# Side-chain replacements in a nanobody against a YolD-like family protein

Target, a YolD-like family protein or one domain of it: MMDHQLDLSKVRDRGNKKWVAMMLPEHLKLIRSYSEEQTKVPRPILNEWDLEAIEETINIANKRKCDVTIKMWRDGEFILRGGIIQNVDLKNRTIEVDDPFGLHNYNLDLIVDVTVLE

Starting nanobody: QVKLEESGGGSVQAGGSLRLSCAASGHISKIFDYGWFRQVPGKEREGVARIETIDGDTWYADSVRDRFTISQDNAKNTVYLQMNSLKLEDTAIYYCTLFVEAPDRPGVVRWVWGQGTQVTVSS

This is the structural model for those sequences.
């Protein structure tokens, strides 16, 4: 739970922060349109800053070709995926990721967090 | 540490069937995928089948589609590979793998690999 004091400037550090209270992404808009009765796990809330940080992390990881873990919210569940980002298609809003089983496309709108692995 | 125990390999005549099992034990965090690979000595390792644990979605290599079936028992952290209509070219060492959250770094996943089990198909 975020401290209810809620002055983000006081809790914000150098380095990226994934506040527990910031687990609810705007990407849940597609799921919200089907009513709250279908929600199994609370929807994460992501503000514009969170979305921009995710996109910047994706761009950096794509340039560096480093391994990433991608956290998505789908149908009331969090799902982790991983691999090396090969391409970012902003027109179709997908990312292409390579893992041991080949190339996979993930919907950028479902991504709630990206962690770069060294 | 996650520990993988593969079983069910062996020798079978062409046209026969085998069922591979792979059970995970130890410090098991959430498993997101199970998979099977195989390797013929002197050749590159190839993916055979994968299943997502949450949705049950499956993937199969073209060479085994309609003959092999991957399935899971999430209560036992176990994946299965039912291999039917086996062919000579299916002879290989079969490896199971898991896509699992690292217990010491939440939010990070990695592939964990078994030691392999031999499958030999003879005419």
């Amino acid at each position: 739970m975020m401290d209810h004091q809620l002055d983000l400037s006081k809790v914000r550090d150098r380095g990226n922060k994934k506040w527990v209270a910031m687990m609810l992404p705007e990407h849940l808009k597609l799921i919200r349109s089907y009513s709250e009765e279908q929600t199994k796990v609370p929807r994460p809330i992501l503000n514009e800053w969170d979305l921009e940080a995710i996109e910047e992390t994706i761009n950096i990881a794509n340039k560096r070709k480093c391994d990433v873990t991608i956290k998505m919210w789908r149908d009331g569940e969090f799902i982790l995926r991983g691999g090396i980002i090969q391409n970012v298609d902003l027109k179709n809003r997908t990312i292409e990721v390579d893992d041991p089983f080949g190339l996979h496309n993930y919907n950028l709108d479902l991504i709630v967090d990206v962690t770069v692995l060294e | 540490q996650v520990k993988l125990e593969e079983s069910g390999g062996g020798s079978v005549q062409a046209g026969g069937s085998l069922r591979l099992s792979c059970a995970a034990s130890g410090h098991i965090s959430k498993i997101f995928d199970y998979g099977w690979f195989r390797q013929v000595p002197g050749k590159e390792r190839e993916g055979v089948a994968r299943i997502e644990t949450i949705d049950g979605d499956t993937w199969y290599a073209d060479s085994v589609r309609d003959r092999f079936t991957i399935s899971q028992d999430n209560a036992k952290n176990t994946v299965y590979l039912q291999m039917n209509s086996l062919k000579l070219e299916d002879t290989a060492i079969y490896y199971c793998t898991l896509f699992v959250e690292a217990p010491d770094r939440p939010g990070v996943v990695r592939w964990v690999w078994g030691q392999g089990t031999q499958v030999t198909v003879s005419s």

The site combined target strands, carrying T69, R74, E77 to G82, H104 and T115, with loops carrying D99 to F101, L117 and E118. In the starting model, the binder's acidic D33, E52 and D55 faced target R74 and R81, while its aromatic F37, W59, W111 and W113 gathered around target P100 and F101. All three binding loops (CDRs) touched the hydrophobic target pair I79 and L80 at one residue or both. Numbering is sequential along each chain and follows no antibody scheme.

All structures and outcomes here were computed, and none was confirmed by experiment. Each variant was made from the running best, initially the starting nanobody, and compared with it.

## F99K

F99K, in CDR3, was predicted to impair binding severely. The phenylalanine had rested against target R81, and with lysine the nanobody could not be placed reliably. Exchanging a ring for a long, positive side chain beside an arginine probably cost packing and added repulsion.

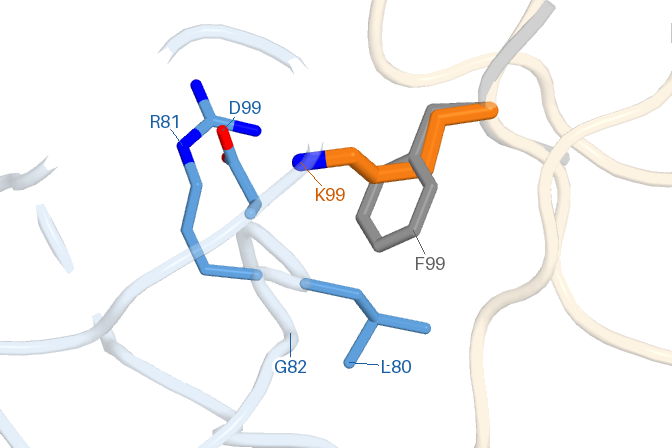
F99K overlaid on the earlier pose, with the old side chain in gray, the new one in orange, and target L80, R81, G82 and D99 in blue. Each close-up shows one of several predicted models, with close polar atoms joined by dashes; the text goes by what most predictions agree on, which may be fewer bonds.

## R50S

The CDR2 replacement R50S was predicted to be highly damaging. Arginine had formed a salt bridge with target D99 and lain against target F101, whereas the variant had no dependable binding pose. Serine is uncharged and presumably too short to fill either role.

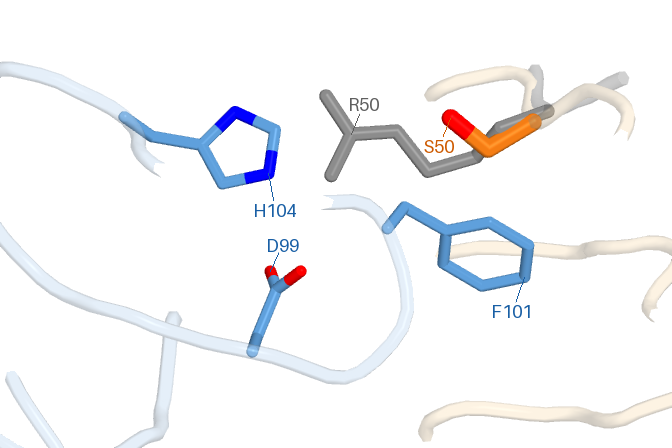
R50S with target D99, F101 and H104.

## V108Q

With V108Q in CDR3, the modelled interface improved, and this variant became the running best. Glutamine kept valine's contact with target L117, and binder R110 now reached the same leucine. A longer side chain with a polar tip may suit this spot because it can pack while leaving its amide in water.

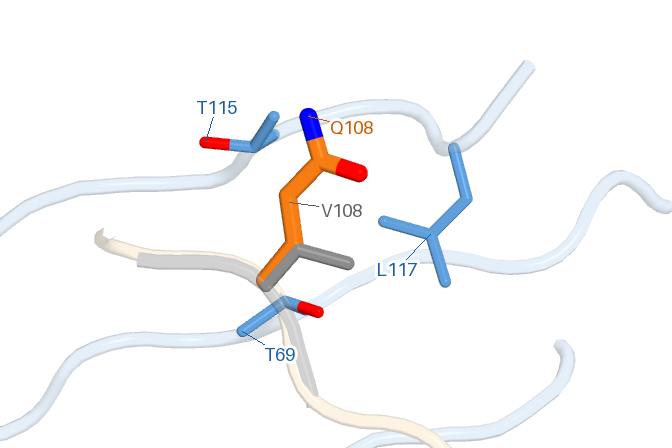
V108Q with target T69, T115 and L117.

## R50G

The modelled interface deteriorated sharply with R50G. In the running best, the arginine paired with target D99, touched target F101 and hydrogen-bonded to target H104, despite lying near the positive target R81. Glycine left no trustworthy pose, suggesting that those contacts outweighed any repulsion.

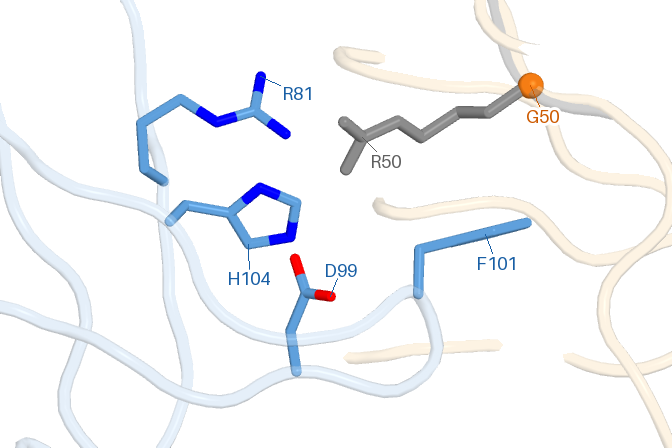
R50G overlaid on the earlier pose, with target R81, D99, F101 and H104.

## G35K and I54M

Together, G35K in CDR1 and I54M in CDR2 were predicted to impair binding greatly. The glycine had only grazed target F101 and the isoleucine had leaned on target I79, but the variant's placement was too uncertain to assign contacts. There may be no room for lysine near target F101, although neither replacement was tested alone.

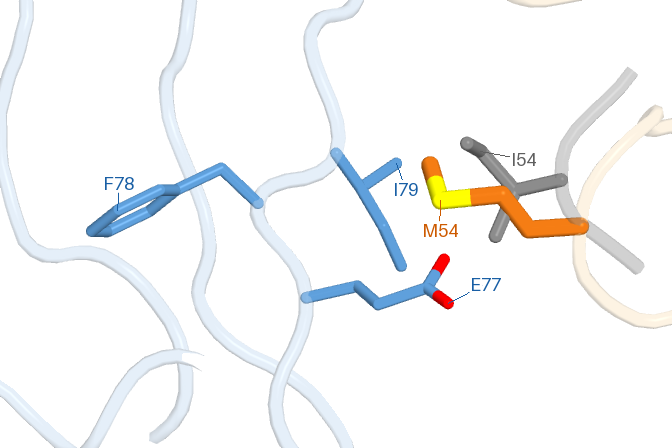
I54M with target E77, F78 and I79.

## R50L and E52Y

The CDR2 pair R50L and E52Y was predicted to be very damaging. Leucine still touched target F101 but gave up the links to target D99 and H104. Tyrosine lay against target R81, where glutamate had formed a salt bridge with target R74. The nanobody moved, pairing its K30 with target E77 and separating its R110 from target L117. Removing two complementary charges plausibly explained the result, with the share of each unknown.

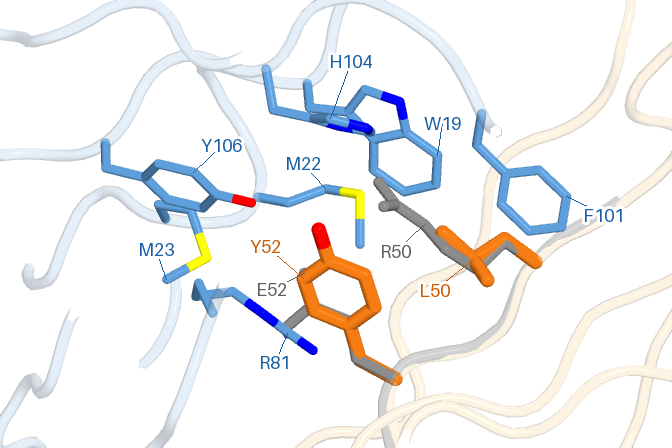
R50L and E52Y, with the old binder overlaid on the new pose, among target residues including R81, F101 and H104.

## I54S

I54S was predicted to improve binding and joined V108Q in the running best. This CDR2 position traded hydrophobic contact with target I79 for a hydrogen bond to target R74, and binder F99 gained contact with target G82. A small side chain may fit more comfortably than a branched, oily one beside the charged target R74 and E77.

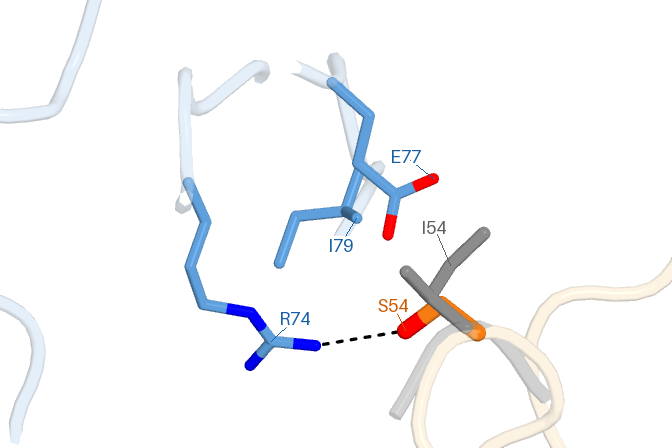
I54S with target R74, E77 and I79.

## F99Y

F99Y made the modelled interface deteriorate greatly. Tyrosine preserved the ring's contacts with target R81 and G82 and added a hydrogen bond to the backbone of that glycine, so the contacts did not explain the loss. The extra hydroxyl may have been hard to accommodate so close to the strand.

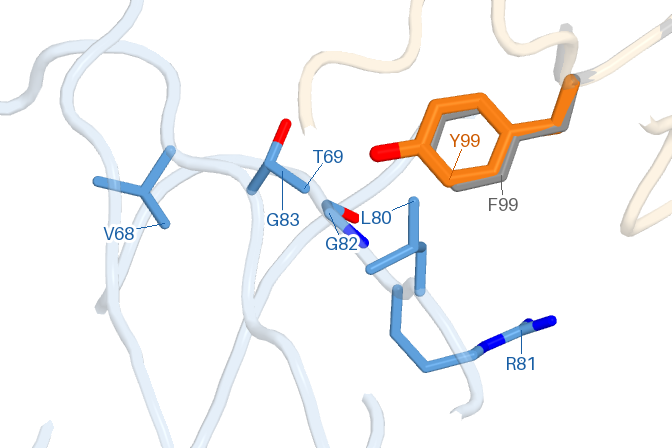
F99Y with target V68, T69 and L80 to G83.

## F99N

F99N was predicted to be tolerated, with no clear gain, and was not carried forward. Asparagine exchanged the packing against target R81 and G82 for a hydrogen bond to the backbone of target L80, while binder E52 and A-strand-facing V109 settled against target R81. These contacts may have made up for the missing ring.

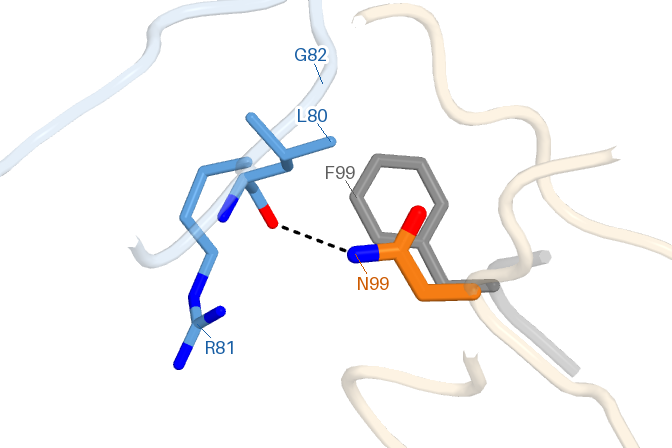
F99N with target L80, R81 and G82.

## S54R and F99Y

Combining S54R with F99Y was predicted to impair binding severely. In place of serine's hydrogen bond, arginine lay along target R74, E77 and I79, pairing with the glutamate but bringing its charge close to the target arginine. The tyrosine again bonded to the backbone of target G82. Binder K30 gained a salt bridge with target E77, but binder E52 lost its own with target R74, and binder W113 left target P100. Since F99Y alone had been highly damaging, the effect of S54R remained unclear.

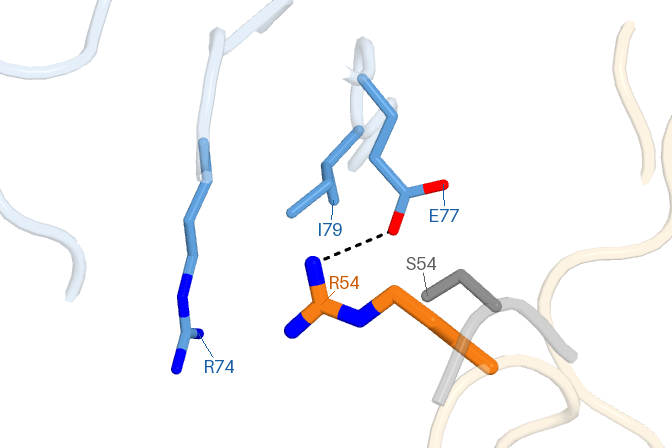
S54R with target R74, E77 and I79.

## R50N

R50N was predicted to be strongly damaging. In the model of this running best, the arginine touched target F101 and sat near target R81, without the earlier salt bridge. Asparagine kept the contact with target F101, but binder V109 lost its backbone hydrogen bond to target T69, and binder W113 lost target P100. New contacts from binder E52 to target R81 and binder S54 to target I79 apparently did not compensate.

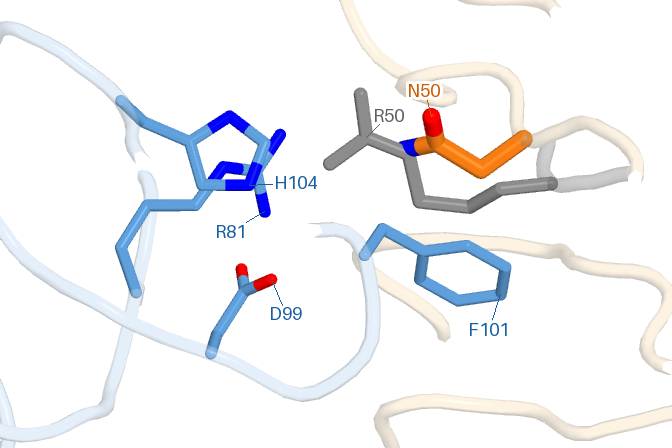
R50N with target R81, D99, F101 and H104.

## R50Y

A large deterioration of the modelled interface followed R50Y. Tyrosine retained contact with target F101 and added target H104, while binder S54 lost its hydrogen bond to target R74. Bulk alone seemed unable to stand in for arginine's flexible reach and charge.

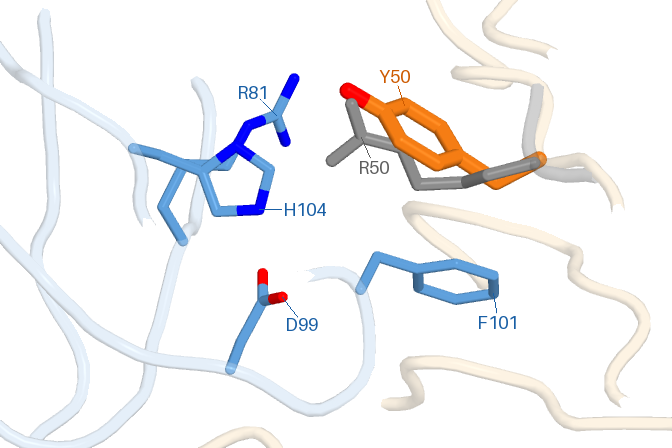
R50Y with target R81, D99, F101 and H104.

## R50N and R110V

R50N with the CDR3 replacement R110V was predicted to impair binding greatly. The nanobody changed position, with asparagine still against target F101. Valine made no lasting contact, whereas binder R110 had touched target L117. R50N had already caused a large loss alone, so this showed only that R110V did not rescue it.

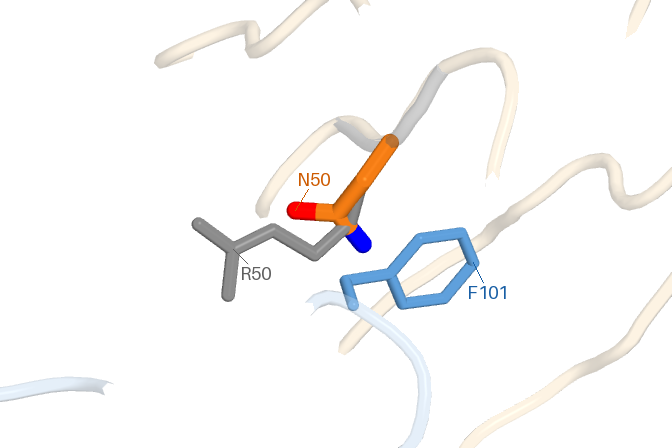
R50N with target F101, with the old binder overlaid on the new pose.

## D55V

D55V, in CDR2, was predicted to be damaging. Aspartate had formed a salt bridge with target R74, and valine found no consistent partner. That arginine appeared to favor a second acidic neighbor in addition to binder E52.

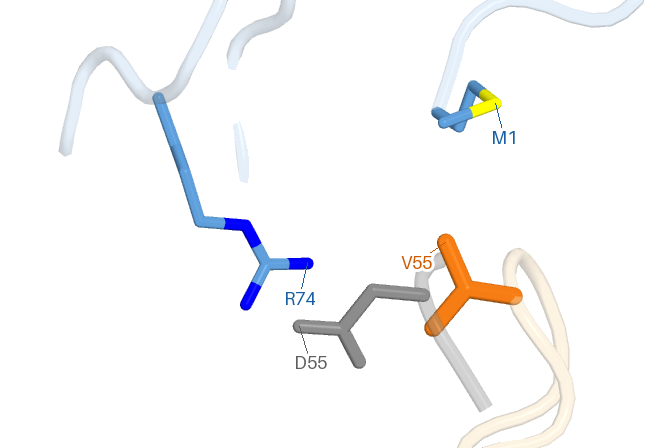
D55V with target M1 and R74.

## K30R and V109A

K30R in CDR1 and V109A in CDR3 were together predicted to be advantageous, and both entered the running best. Lysine had merely brushed target F78, whereas arginine hydrogen-bonded to its backbone and formed a salt bridge with target E77. Alanine lost valine's packing against target T69 but kept the backbone hydrogen bond to it and the contact with target L80, which binder F99 now touched too. Arginine's ability to engage two partners with its broad charged group offered a plausible reason, but neither replacement was isolated.

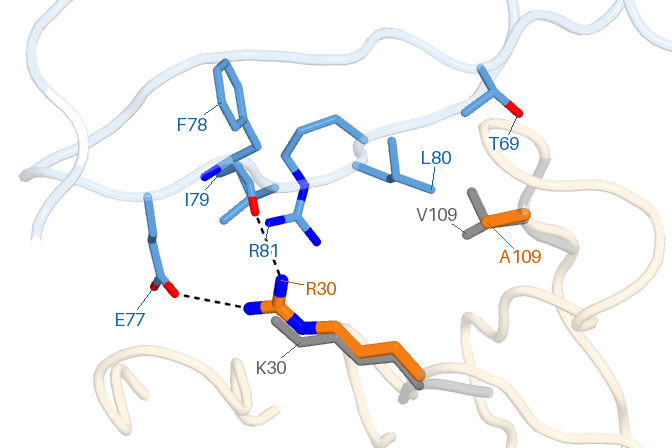
K30R and V109A with target T69 and E77 to R81.

## S54G

The modelled interface was essentially unchanged by S54G, and serine stayed. Glycine lost the hydrogen bond to target R74 and only skimmed target E77. The earlier benefit of I54S may therefore have come more from removing isoleucine than from adding that bond.

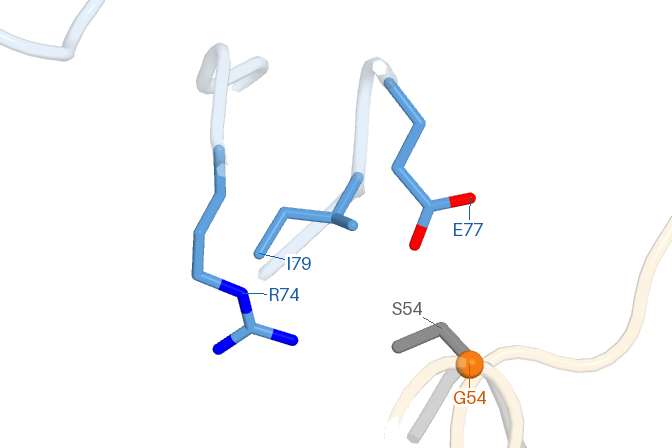
S54G with target R74, E77 and I79.

## F32Y

In CDR1, F32Y was predicted to be neutral and was not kept. Both rings lay against target I79 and L80, and the hydroxyl gained no target partner. The shared aromatic surface was probably what mattered.

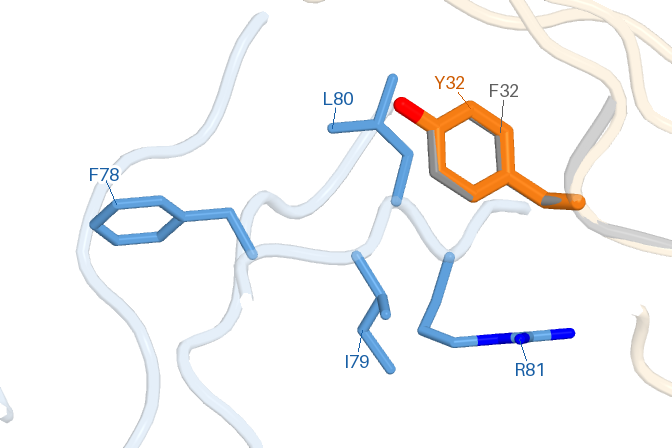
F32Y with target F78, I79, L80 and R81.

## S54P and F99A

With S54P and F99A, the modelled interface deteriorated. Proline touched target E77 and I79 instead of bonding to target R74, and alanine held none of phenylalanine's contacts with target L80 to G82. Binder E52 lost its salt bridge with target R74, although binder T53 gained a backbone hydrogen bond to target R81 and binder W111 reached target D99. Lost packing, a constrained CDR2 or both could have been responsible.

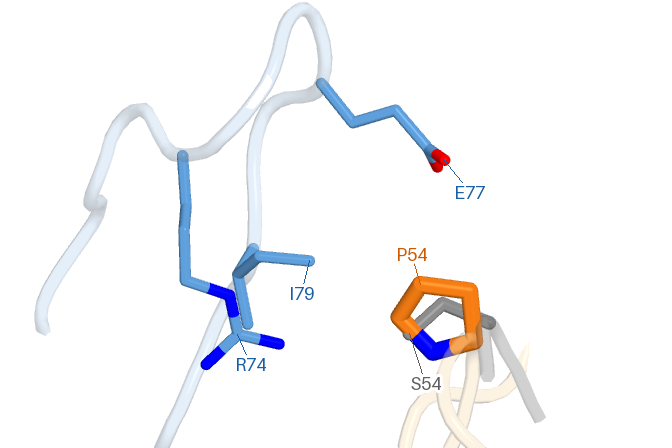
S54P with target R74, E77 and I79.

## The resulting design and what the predictions favored

The overall best design carried K30R, I54S, V108Q and V109A: QVKLEESGGGSVQAGGSLRLSCAASGHISRIFDYGWFRQVPGKEREGVARIETSDGDTWYADSVRDRFTISQDNAKNTVYLQMNSLKLEDTAIYYCTLFVEAPDRPGQARWVWGQGTQVTVSS

Its interface was modelled with confidence and was predicted to be far better than that of the starting nanobody.

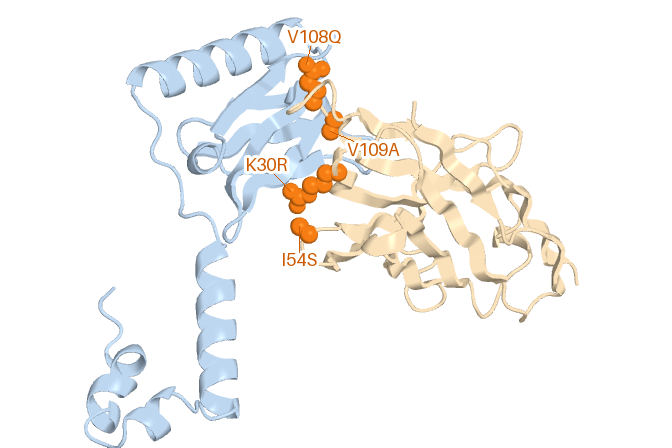
The whole final complex, with the target in pale blue, the binder in pale orange, and the side chains of K30R, I54S, V108Q and V109A as orange spheres.

The predictions favored complementary charges, most clearly arginine at binder position 50. In the final model it met target D99, F101 and H104, and every replacement tried there, whether small, polar or aromatic, was highly damaging. The binder's acidic D33, E52 and D55 paired with target R74 and R81, though only D55 was tested alone. Binder R30, favored jointly with A109, added a partner for target E77.

Aromatic side chains supplied much of the modelled packing. Binder F37, W59, W111 and W113, which were never varied, surrounded target P100 and F101, and either phenylalanine or tyrosine at binder position 32 covered target I79 and L80. Elsewhere on the binder, the predictions favored serine or glycine at 54, phenylalanine or asparagine at 99, and glutamine at 108 beside target T115 and L117. They argued against replacing binder R50, making position 55 hydrophobic, or placing lysine or tyrosine at 99, even where a new hydrogen bond formed.